Client: The site on the HTH-type transcriptional repressor NicR mixes oily side chains, exposed backbone and positively charged arginines. How can one minibinder suit all three?

The target sequence is: MQERTGQDRSSPGGKEEPARPGSAADQRAQRGFDLGILPELVGYNIRRAQVLVFQDFARRIERHRITPGQFGVLTIIHRNAGLNQSDLGQAMGVDRSTVVAVIGRLEKRGLVERRPAPNDRRSYALHLSPQGETLYDVLAGDVRAHDEGVTEALDAGERAELIALLKKLNGNGAS

The starting binder is: GALERFRRKAIAFLLGLDDDKPYEQRLAELIDAFREAAARNDPNSPEFQRVLRSVFDAGAGYVPPPFLDAIDEAF

The predicted pose of the binder on its target:
């Protein structure tokens, strides 16, 4: 995939920016290469969109030193304050040792608190701390801005329809 | 086995549990673990597919493109 076919003369002053992954493919299509059936495939288009969406998402939340999975954990705790570690493991689809580890990391950062459960002395009720709530509000705003930004070529109706169609494709609209 | 090692590595990566190494090294190790799992197991098996689904869920649906490239190559 590395084709530096002896064309590019190096210049010491280059400053910049690596091409984004989608730019090279777009340039090939724009230069008249026939991509055949590929642009007509749902999977081709989803894969290209995923690259742009992931890069924007990662860039926006990385400055807060939060991974996408950690954002998911904070979201679950924010929406289900008081849940125990077993409930969180079920929501995440991971085992207890993993739940203990991720909660420990978030607690060490002062974002999550373990409080005594009212009805079970051996379990903890999980909550966001005040600092965790503040950070979550910032992260949720950044995620919303990400989602609006990557869909800015779409109007509000098109964006809602895209989400609905993706949910239908994934089977999430069935009960 | 190799599938369980992949699962644990991927979940640790997506939940930030191994962040004491540079991101690119962690991503390369994840991809290597996936390739080993795919070489030693049938990627189309129900067990492998369940592992992949659990990995995607742990990342809230956001996984790095180079990891997706490795998955595509295995199929």
């Amino acid at each position: 995939m590395q084709e530096r076919t002896g064309q590019d003369r190096s210049s010491p002053g280059g400053k910049e920016e690596p091409a984004r992954p989608g730019s090279a493919a777009d340039q090939r299509a724009q230069r008249g290469f026939d991509l055949g059936i590929l642009p007509e495939l749902v999977g081709y288009n989803i894969r290209r969109a995923q690259v742009l969406v992931f890069q924007d998402f990662a860039r926006r939340i990385e400055r807060h030193r939060i991974t996408p999975g950690q954002f998911g954990v904070l979201t679950i705790i924010h929406r289900n304050a008081g849940l125990n570690q077993s409930d969180l493991g079920q929501a995440m689809g991971v085992d207890r040792s993993t739940v203990v580890a991720v909660i420990g990391r978030l607690e060490k950062r002062g974002l999550v608190e373990r409080r005594p459960a009212p009805n079970d002395r051996r379990s903890y009720a999980l909550h966001l701390s005040p600092q965790g709530e503040t950070l979550y509000d910032v992260l949720a705003g950044d995620v919303r801005a990400h989602d609006e930004g990557v869909t800015e070529a779409l109007d509000a109706g098109e964006r809602a329809e895209l989400i609905a169609l993706l949910k239908k494709l994934n089977g999430n609209g069935a009960s | 086995g190799a599938l369980e090692r992949f699962r644990r590595k991927a979940i640790a990566f997506l939940l930030g549990l191994d962040d004491d190494k540079p991101y690119e090294q962690r991503l390369a190790e994840l991809i290597d673990a996936f390739r080993e799992a795919a070489a030693r197991n049938d990627p189309n098996s129900p067990e492998f597919q369940r592992v992949l689904r659990s990995v995607f869920d742990a990342g809230a649906g956001y996984v790095p493109p180079p990891f997706l490239d490795a998955i595509d190559e295995a199929f």

Consultant: It must cover the oily parts while giving any polar group it buries a partner. At the start, the binder's first helix and following loop lie along the target's Gly69, Met92, Val94 and Arg105. A later loop meets the target's Phe54, Phe57 and Pro68, and the fourth helix presents acids to its Arg47. All structures and binding outcomes here are computational predictions, and none has been measured.

Client: What does Tyr62Trp do in that later binder loop?

Consultant: It ranks better and becomes the current lead. Tyrosine lies against the target's Val53, Phe54, Phe57 and Pro68 and hydrogen-bonds to His146. Tryptophan gives up Val53 and His146, keeps the others and adds the target's Ala58. Its broader ring probably covers this nonpolar patch well enough to outweigh those losses and others elsewhere, including binder Arg7's salt bridge to target Asp95.

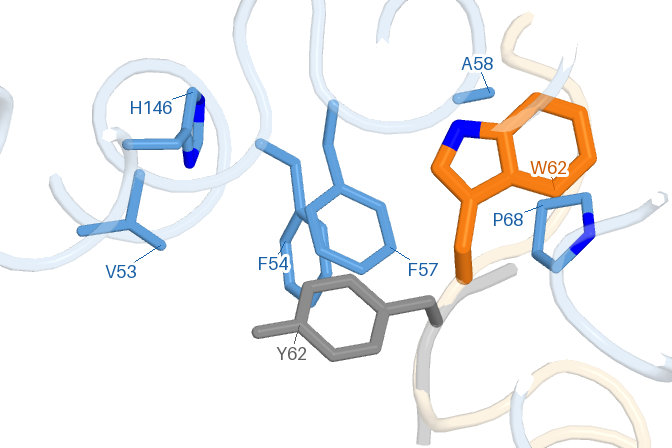
Tyr62Trp near Phe54, Phe57, Ala58 and Pro68, with the old side chain gray, the new one orange and target residues blue. Each close-up shows one of several predicted models, with close polar atoms joined by dashes; some don't hold up in repeat predictions, and the text doesn't count them.

Client: And Leu68Val/Asp72Gln, in the fourth helix?

Consultant: The modelled interaction gets much weaker. Valine touches the target's Arg47 as leucine does, but glutamine reduces the salt bridge with that arginine to a neutral hydrogen bond. Lost charge pairing is a plausible cause, although binder Asp69 gains a bridge there and the two changes cannot be separated.

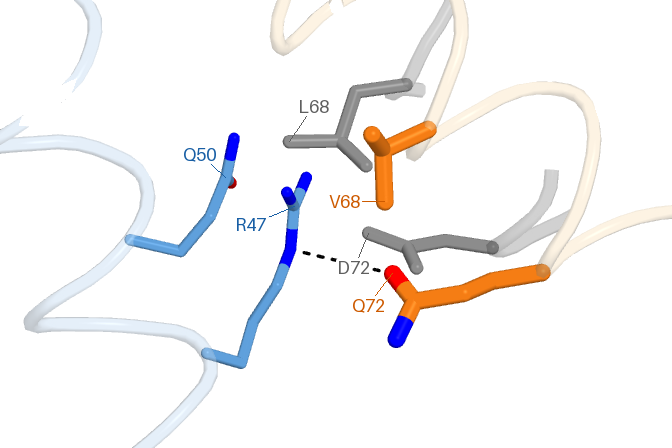
Leu68Val/Asp72Gln beside the target's Arg47 and Gln50.

Client: What about Arg8Trp/Gly16Ser, in and just after the first helix?

Consultant: That variant ranks far worse. In the current lead, Arg8 forms a salt bridge with the target's Asp95, which tryptophan only brushes. Serine loses glycine's backbone hydrogen bond to target Arg105, and binder Leu14 loses its bond to target Gly69. The turn may need glycine's flexibility, but either change could be responsible.

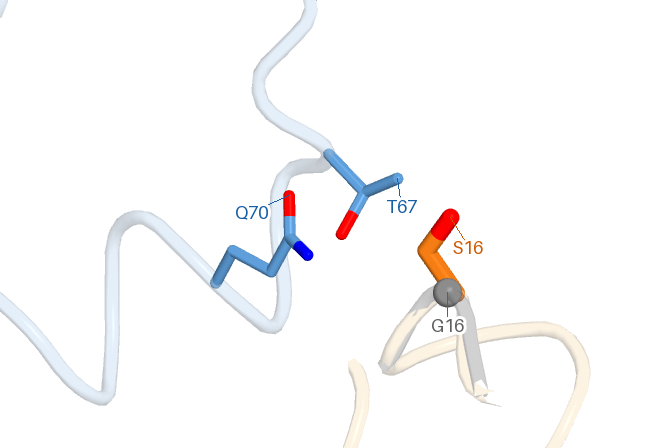
Gly16Ser with the target's Thr67 and Gln70.

Client: How does Asp72Tyr fare alone?

Consultant: It ranks worse. The ring rests against the target's Arg47 but cannot balance its charge as aspartate does. Binder Asp69 again picks up a bridge to that arginine, apparently without compensating, while Arg8 loses its bridge to target Asp95.

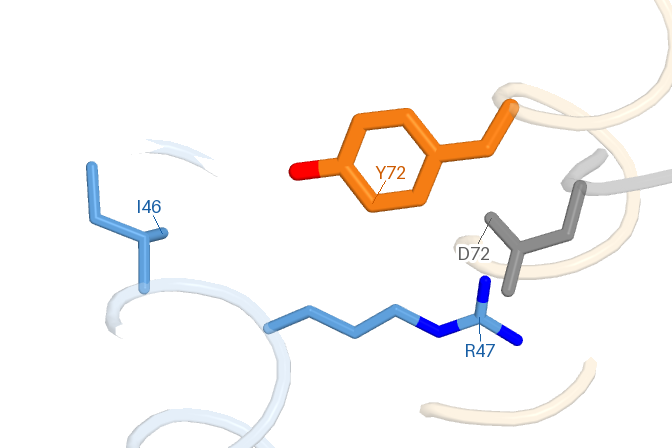
Asp72Tyr next to the target's Ile46 and Arg47.

Client: Suppose the binder takes Leu14Gln/Trp62Val.

Consultant: The modelled interaction gets weaker. Glutamine keeps the first helix's backbone hydrogen bonds to the target's Thr67 and Gly69. Valine still reaches target Phe54 and Pro68, but no longer Phe57 or Ala58. Reduced coverage of the patch is the likelier explanation, though neither change is isolated.

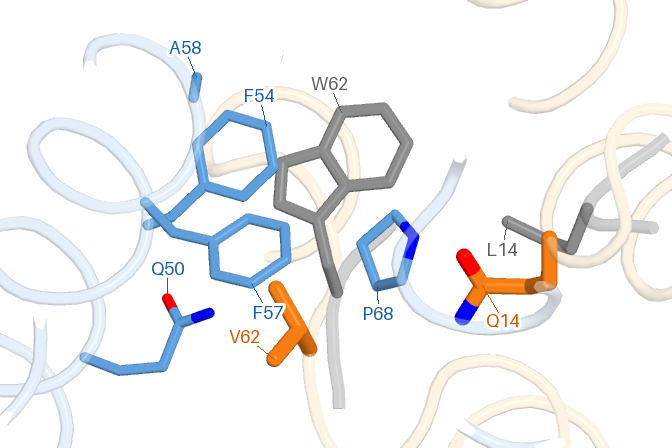
Leu14Gln/Trp62Val with the target's Phe54, Phe57, Ala58 and Pro68.

Client: And Leu14Asp/Asp72Phe?

Consultant: This pair ranks worse. Aspartate at 14 preserves the backbone bonds and adds a hydrogen bond to the backbone of target Gly69. Phenylalanine, however, abandons the Arg47 salt bridge and finds no lasting partner, and binder Gly16 lets go of target Arg105. Those losses, or the cost of drawing a new charge out of water, may outweigh the added bond.

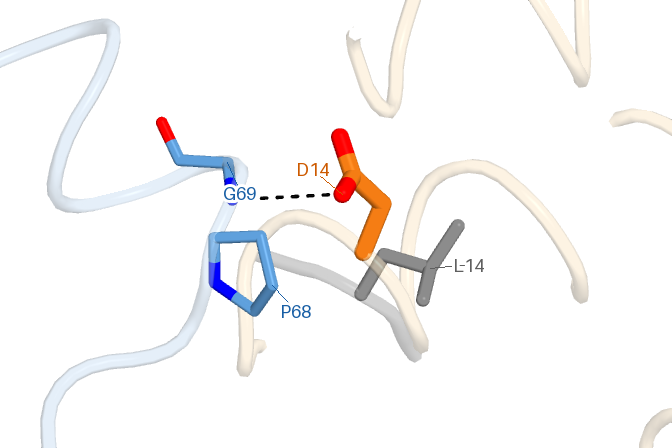
Leu14Asp beside the target's Pro68 and Gly69.

Client: What happens with Ala58Leu/Ala60Val, in the third helix and the loop after it?

Consultant: The modelled interaction gets stronger, so both changes join Trp62 in the current lead. The alanines hardly reach the target, whereas Leu58 meets its Met92 and Val60 nestles against its Phe57 and Pro68. Modestly larger hydrocarbon side chains seem to fill spare room, though the credit cannot be divided between them.

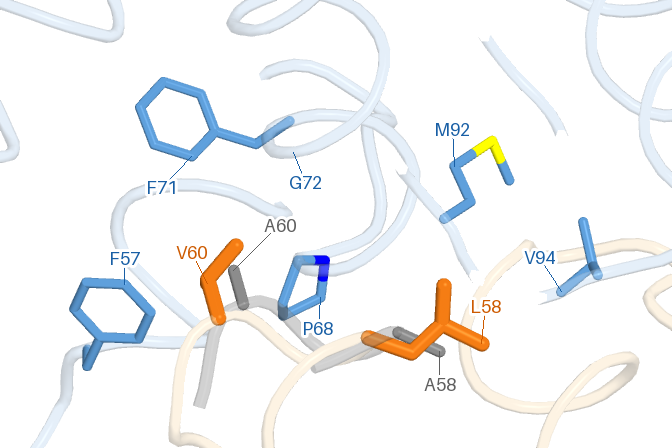
Ala58Leu/Ala60Val among the target's Phe57, Pro68, Gly72 and Met92.

Client: Where does Asp19Val/Val60Phe land?

Consultant: It ranks much worse. Valine at 19, in the loop after the first helix, cannot keep aspartate's salt bridge with the target's Arg105. Phenylalanine leaves target Phe57 and Pro68 for Gly72, and the binder settles in a different position. The ring may be too bulky, but the missing charge could matter too.

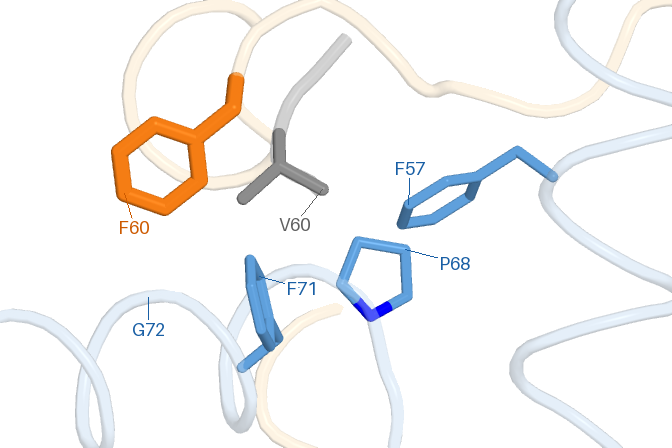
Val60Phe near the target's Phe57, Pro68, Phe71 and Gly72.

Client: Does Leu68Met make a difference?

Consultant: The ranking is essentially unchanged, and leucine stays. In the current lead it only grazes the target's Arg47 and Gln50, as does methionine, so a more flexible side chain seems to have little to grip.

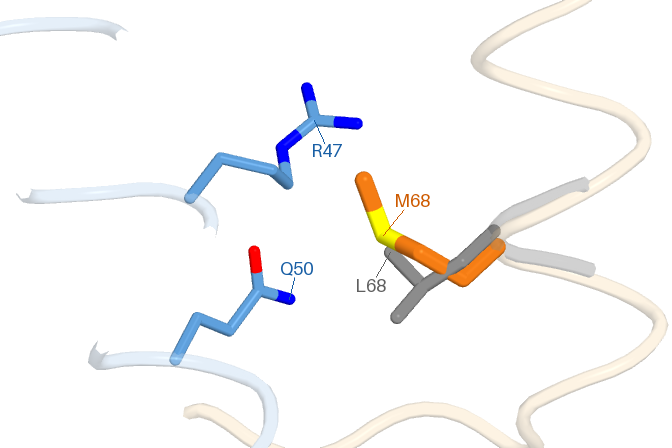
Leu68Met with the target's Arg47 and Gln50.

Client: How about Ile11Asn, in the first helix?

Consultant: The modelled interaction holds about steady. Isoleucine leans on the target's Val94, while asparagine merely skims Val94 and Thr98. That nonpolar contact appears to contribute little, and the current lead keeps isoleucine.

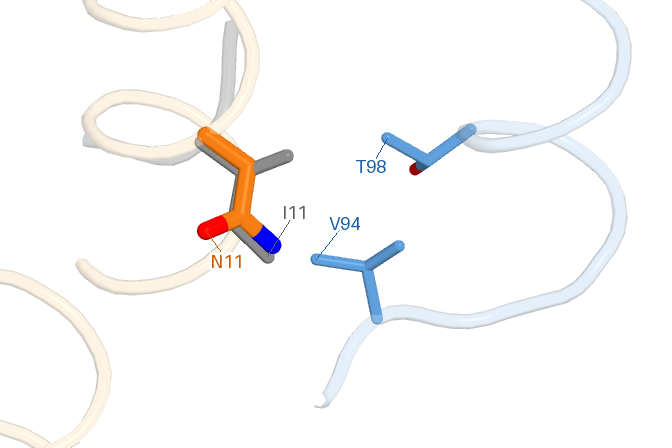
Ile11Asn beside the target's Val94 and Thr98.

Client: And Ala28Glu, in the second helix?

Consultant: It ranks about the same and is not kept. Neither residue makes a persistent contact with the target, so the added charge presumably just faces water.

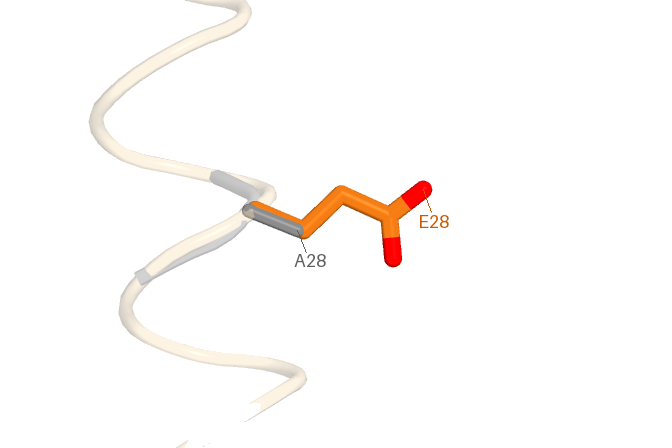
Ala28Glu, with no target residue close enough to draw.

Client: What does Asp19Tyr do by itself?

Consultant: The modelled interaction gets weaker. Tyrosine lies against the target's Thr67, replacing aspartate's salt bridge to Arg105. Together with the earlier variant carrying valine here, this suggests that the charge pair is worth more than an uncharged contact nearby.

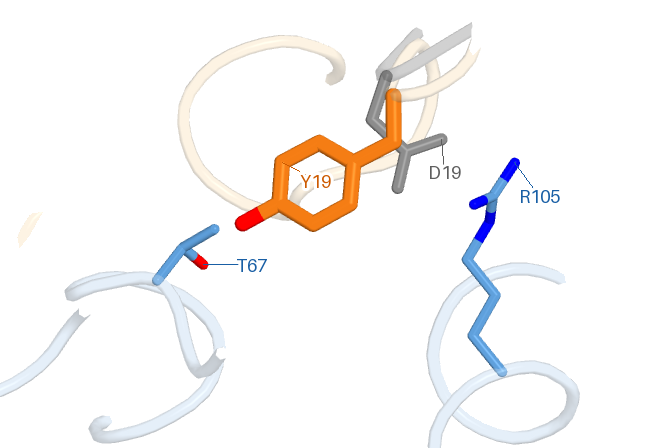
Asp19Tyr with the target's Thr67 and Arg105.

Client: What if the first helix takes Arg7Glu/Ile11Asp?

Consultant: The ranking hardly moves, and the current lead stands. Glutamate loses arginine's hydrogen bond to the backbone of target Gly93, while aspartate still touches Val94. Tolerating a charge reversal alongside a new acid suggests that this edge of the interface is undemanding, perhaps because water can still reach it.

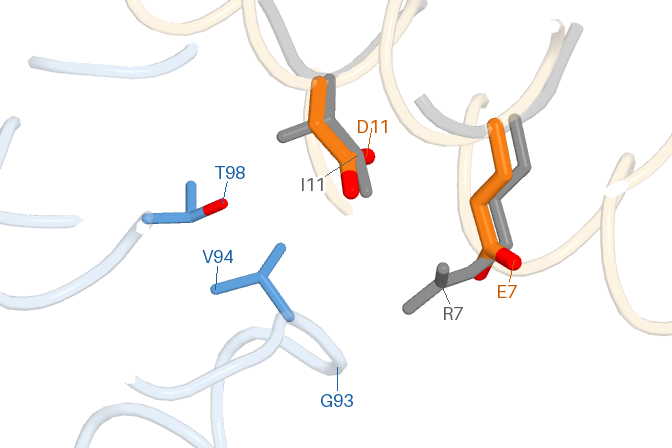
Arg7Glu/Ile11Asp near the target's Gly93, Val94 and Thr98.

Client: And Ile11Asn/Leu14Phe?

Consultant: It ranks level with the current lead and is not carried forward. The contact at 11 moves from the target's Val94 to Thr98, and binder Leu58 slips off Met92. Phenylalanine retains the backbone bonds to target Thr67 and Gly69, as glutamine and aspartate do, so position 14 appears to work mainly through its main chain.

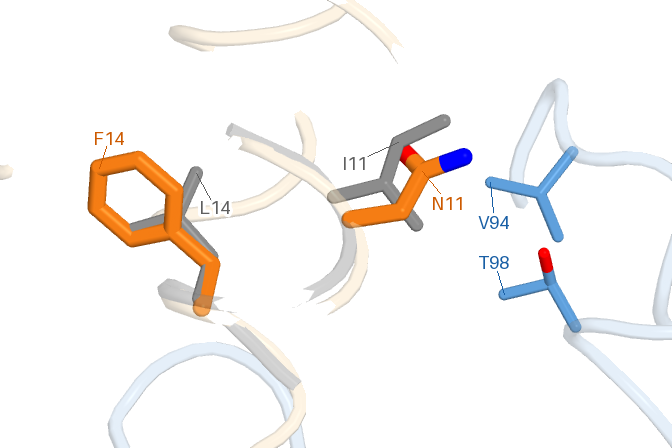
Ile11Asn/Leu14Phe with the target's Val94 and Thr98.

Client: How does Asp72Glu compare?

Consultant: It ranks worse. Glutamate has the same charge and one more methylene, yet the salt bridge to the target's Arg47 disappears with nothing stable in its place. The pairing seems to depend on aspartate's reach as well as its charge.

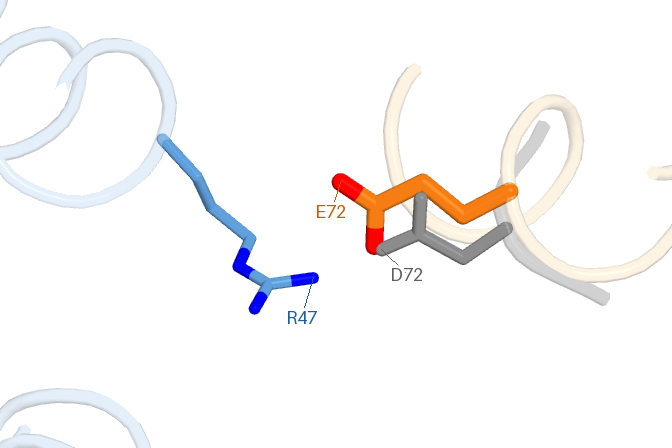
Asp72Glu beside the target's Arg47.

Client: What comes of Leu15Phe/Asp72Gln?

Consultant: The modelled interaction becomes far weaker. At the end of the first helix, phenylalanine keeps leucine's contacts with the target's Gly69, Met92 and Val102 and adds Val73. But binder Gly16 loses target Arg105, and Val60 loses Phe57, which may signal crowding. Glutamine again leaves only a hydrogen bond to target Arg47, so the ring cannot be blamed alone.

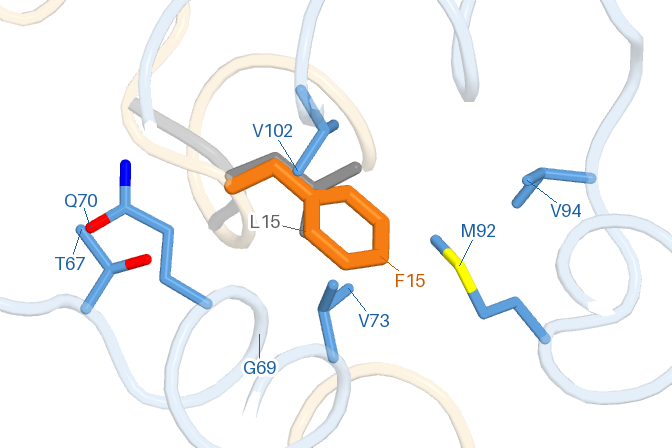
Leu15Phe among the target's Gly69, Val73, Met92 and Val102.

Client: And Val60Trp/Asp72Tyr?

Consultant: That ranks far worse. Like phenylalanine before it, tryptophan trades the target's Phe57 and Pro68 for Gly72, and the binder is displaced. Tyrosine scarcely meets target Arg47. Since Asp72Tyr alone is unfavorable in an earlier lead, it probably shares the cost, but displacement with both rings suggests limited room at 60.

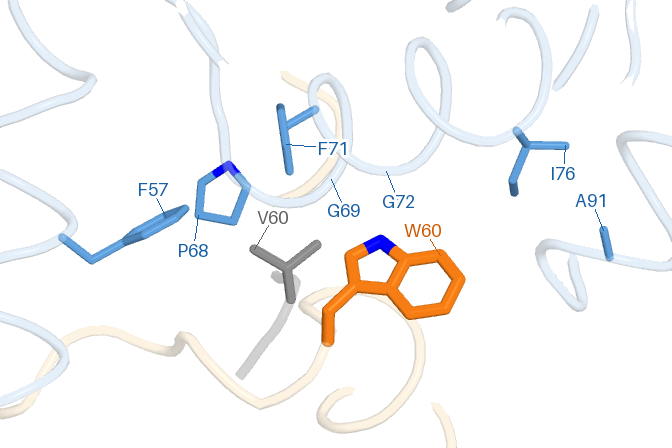
Val60Trp near the target's Phe57, Pro68 and Gly72.

Client: What is the effect of Leu15Gln?

Consultant: The modelled interaction gets much weaker. Glutamine keeps the contacts with the target's Gly69, Met92 and Val102 and the backbone bond to Gln70, and even adds a hydrogen bond to Gly69's backbone. The contacts alone therefore explain little. Most likely, burying a polar amide among oily side chains costs more than the new bond repays.

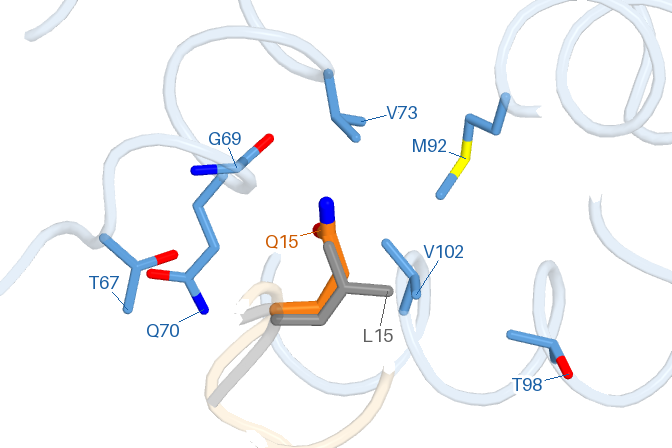
Leu15Gln surrounded by the target's Gly69, Gln70, Met92 and Val102.

Client: Which design comes out best overall?

Consultant: The one carrying Ala58Leu/Ala60Val/Tyr62Trp. It ranks far better than the start, and its interface is predicted with confidence.

Its sequence is: GALERFRRKAIAFLLGLDDDKPYEQRLAELIDAFREAAARNDPNSPEFQRVLRSVFDLGVGWVPPPFLDAIDEAF

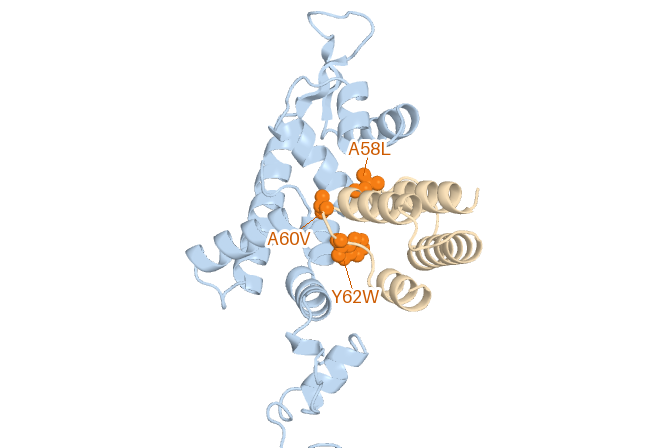
The final complex, with the target pale blue, the binder pale orange and the side chains that differ from the start as orange spheres.

Client: So what does this target want from a binder?

Consultant: The predictions favor nonpolar side chains sized to their spaces. Binder Leu15 sits between the target's Met92 and Val102, with Leu17 nearby against Ala101 and Val102. Trp62 spreads across the target's Phe54, Phe57, Ala58 and Pro68, while Leu58 and Val60, favored as a pair, meet Met92 and the Phe57 and Pro68 patch, respectively.

Around that core, they favor binder aspartates at 19 and 72, facing the target's Arg105 and Arg47. Binder residues 14 to 17 supply backbone hydrogen bonds to target Thr67, Gly69, Gln70 and Arg105, so keeping Gly16 looks prudent. Binder positions 7, 11, 28 and 68 appear more forgiving.

The predictions argue against a polar side chain at 15 and against replacing either aspartate, even with glutamate at 72. Less directly, because the evidence comes from paired changes, they also discourage aromatic rings at 60 and a small side chain at 62.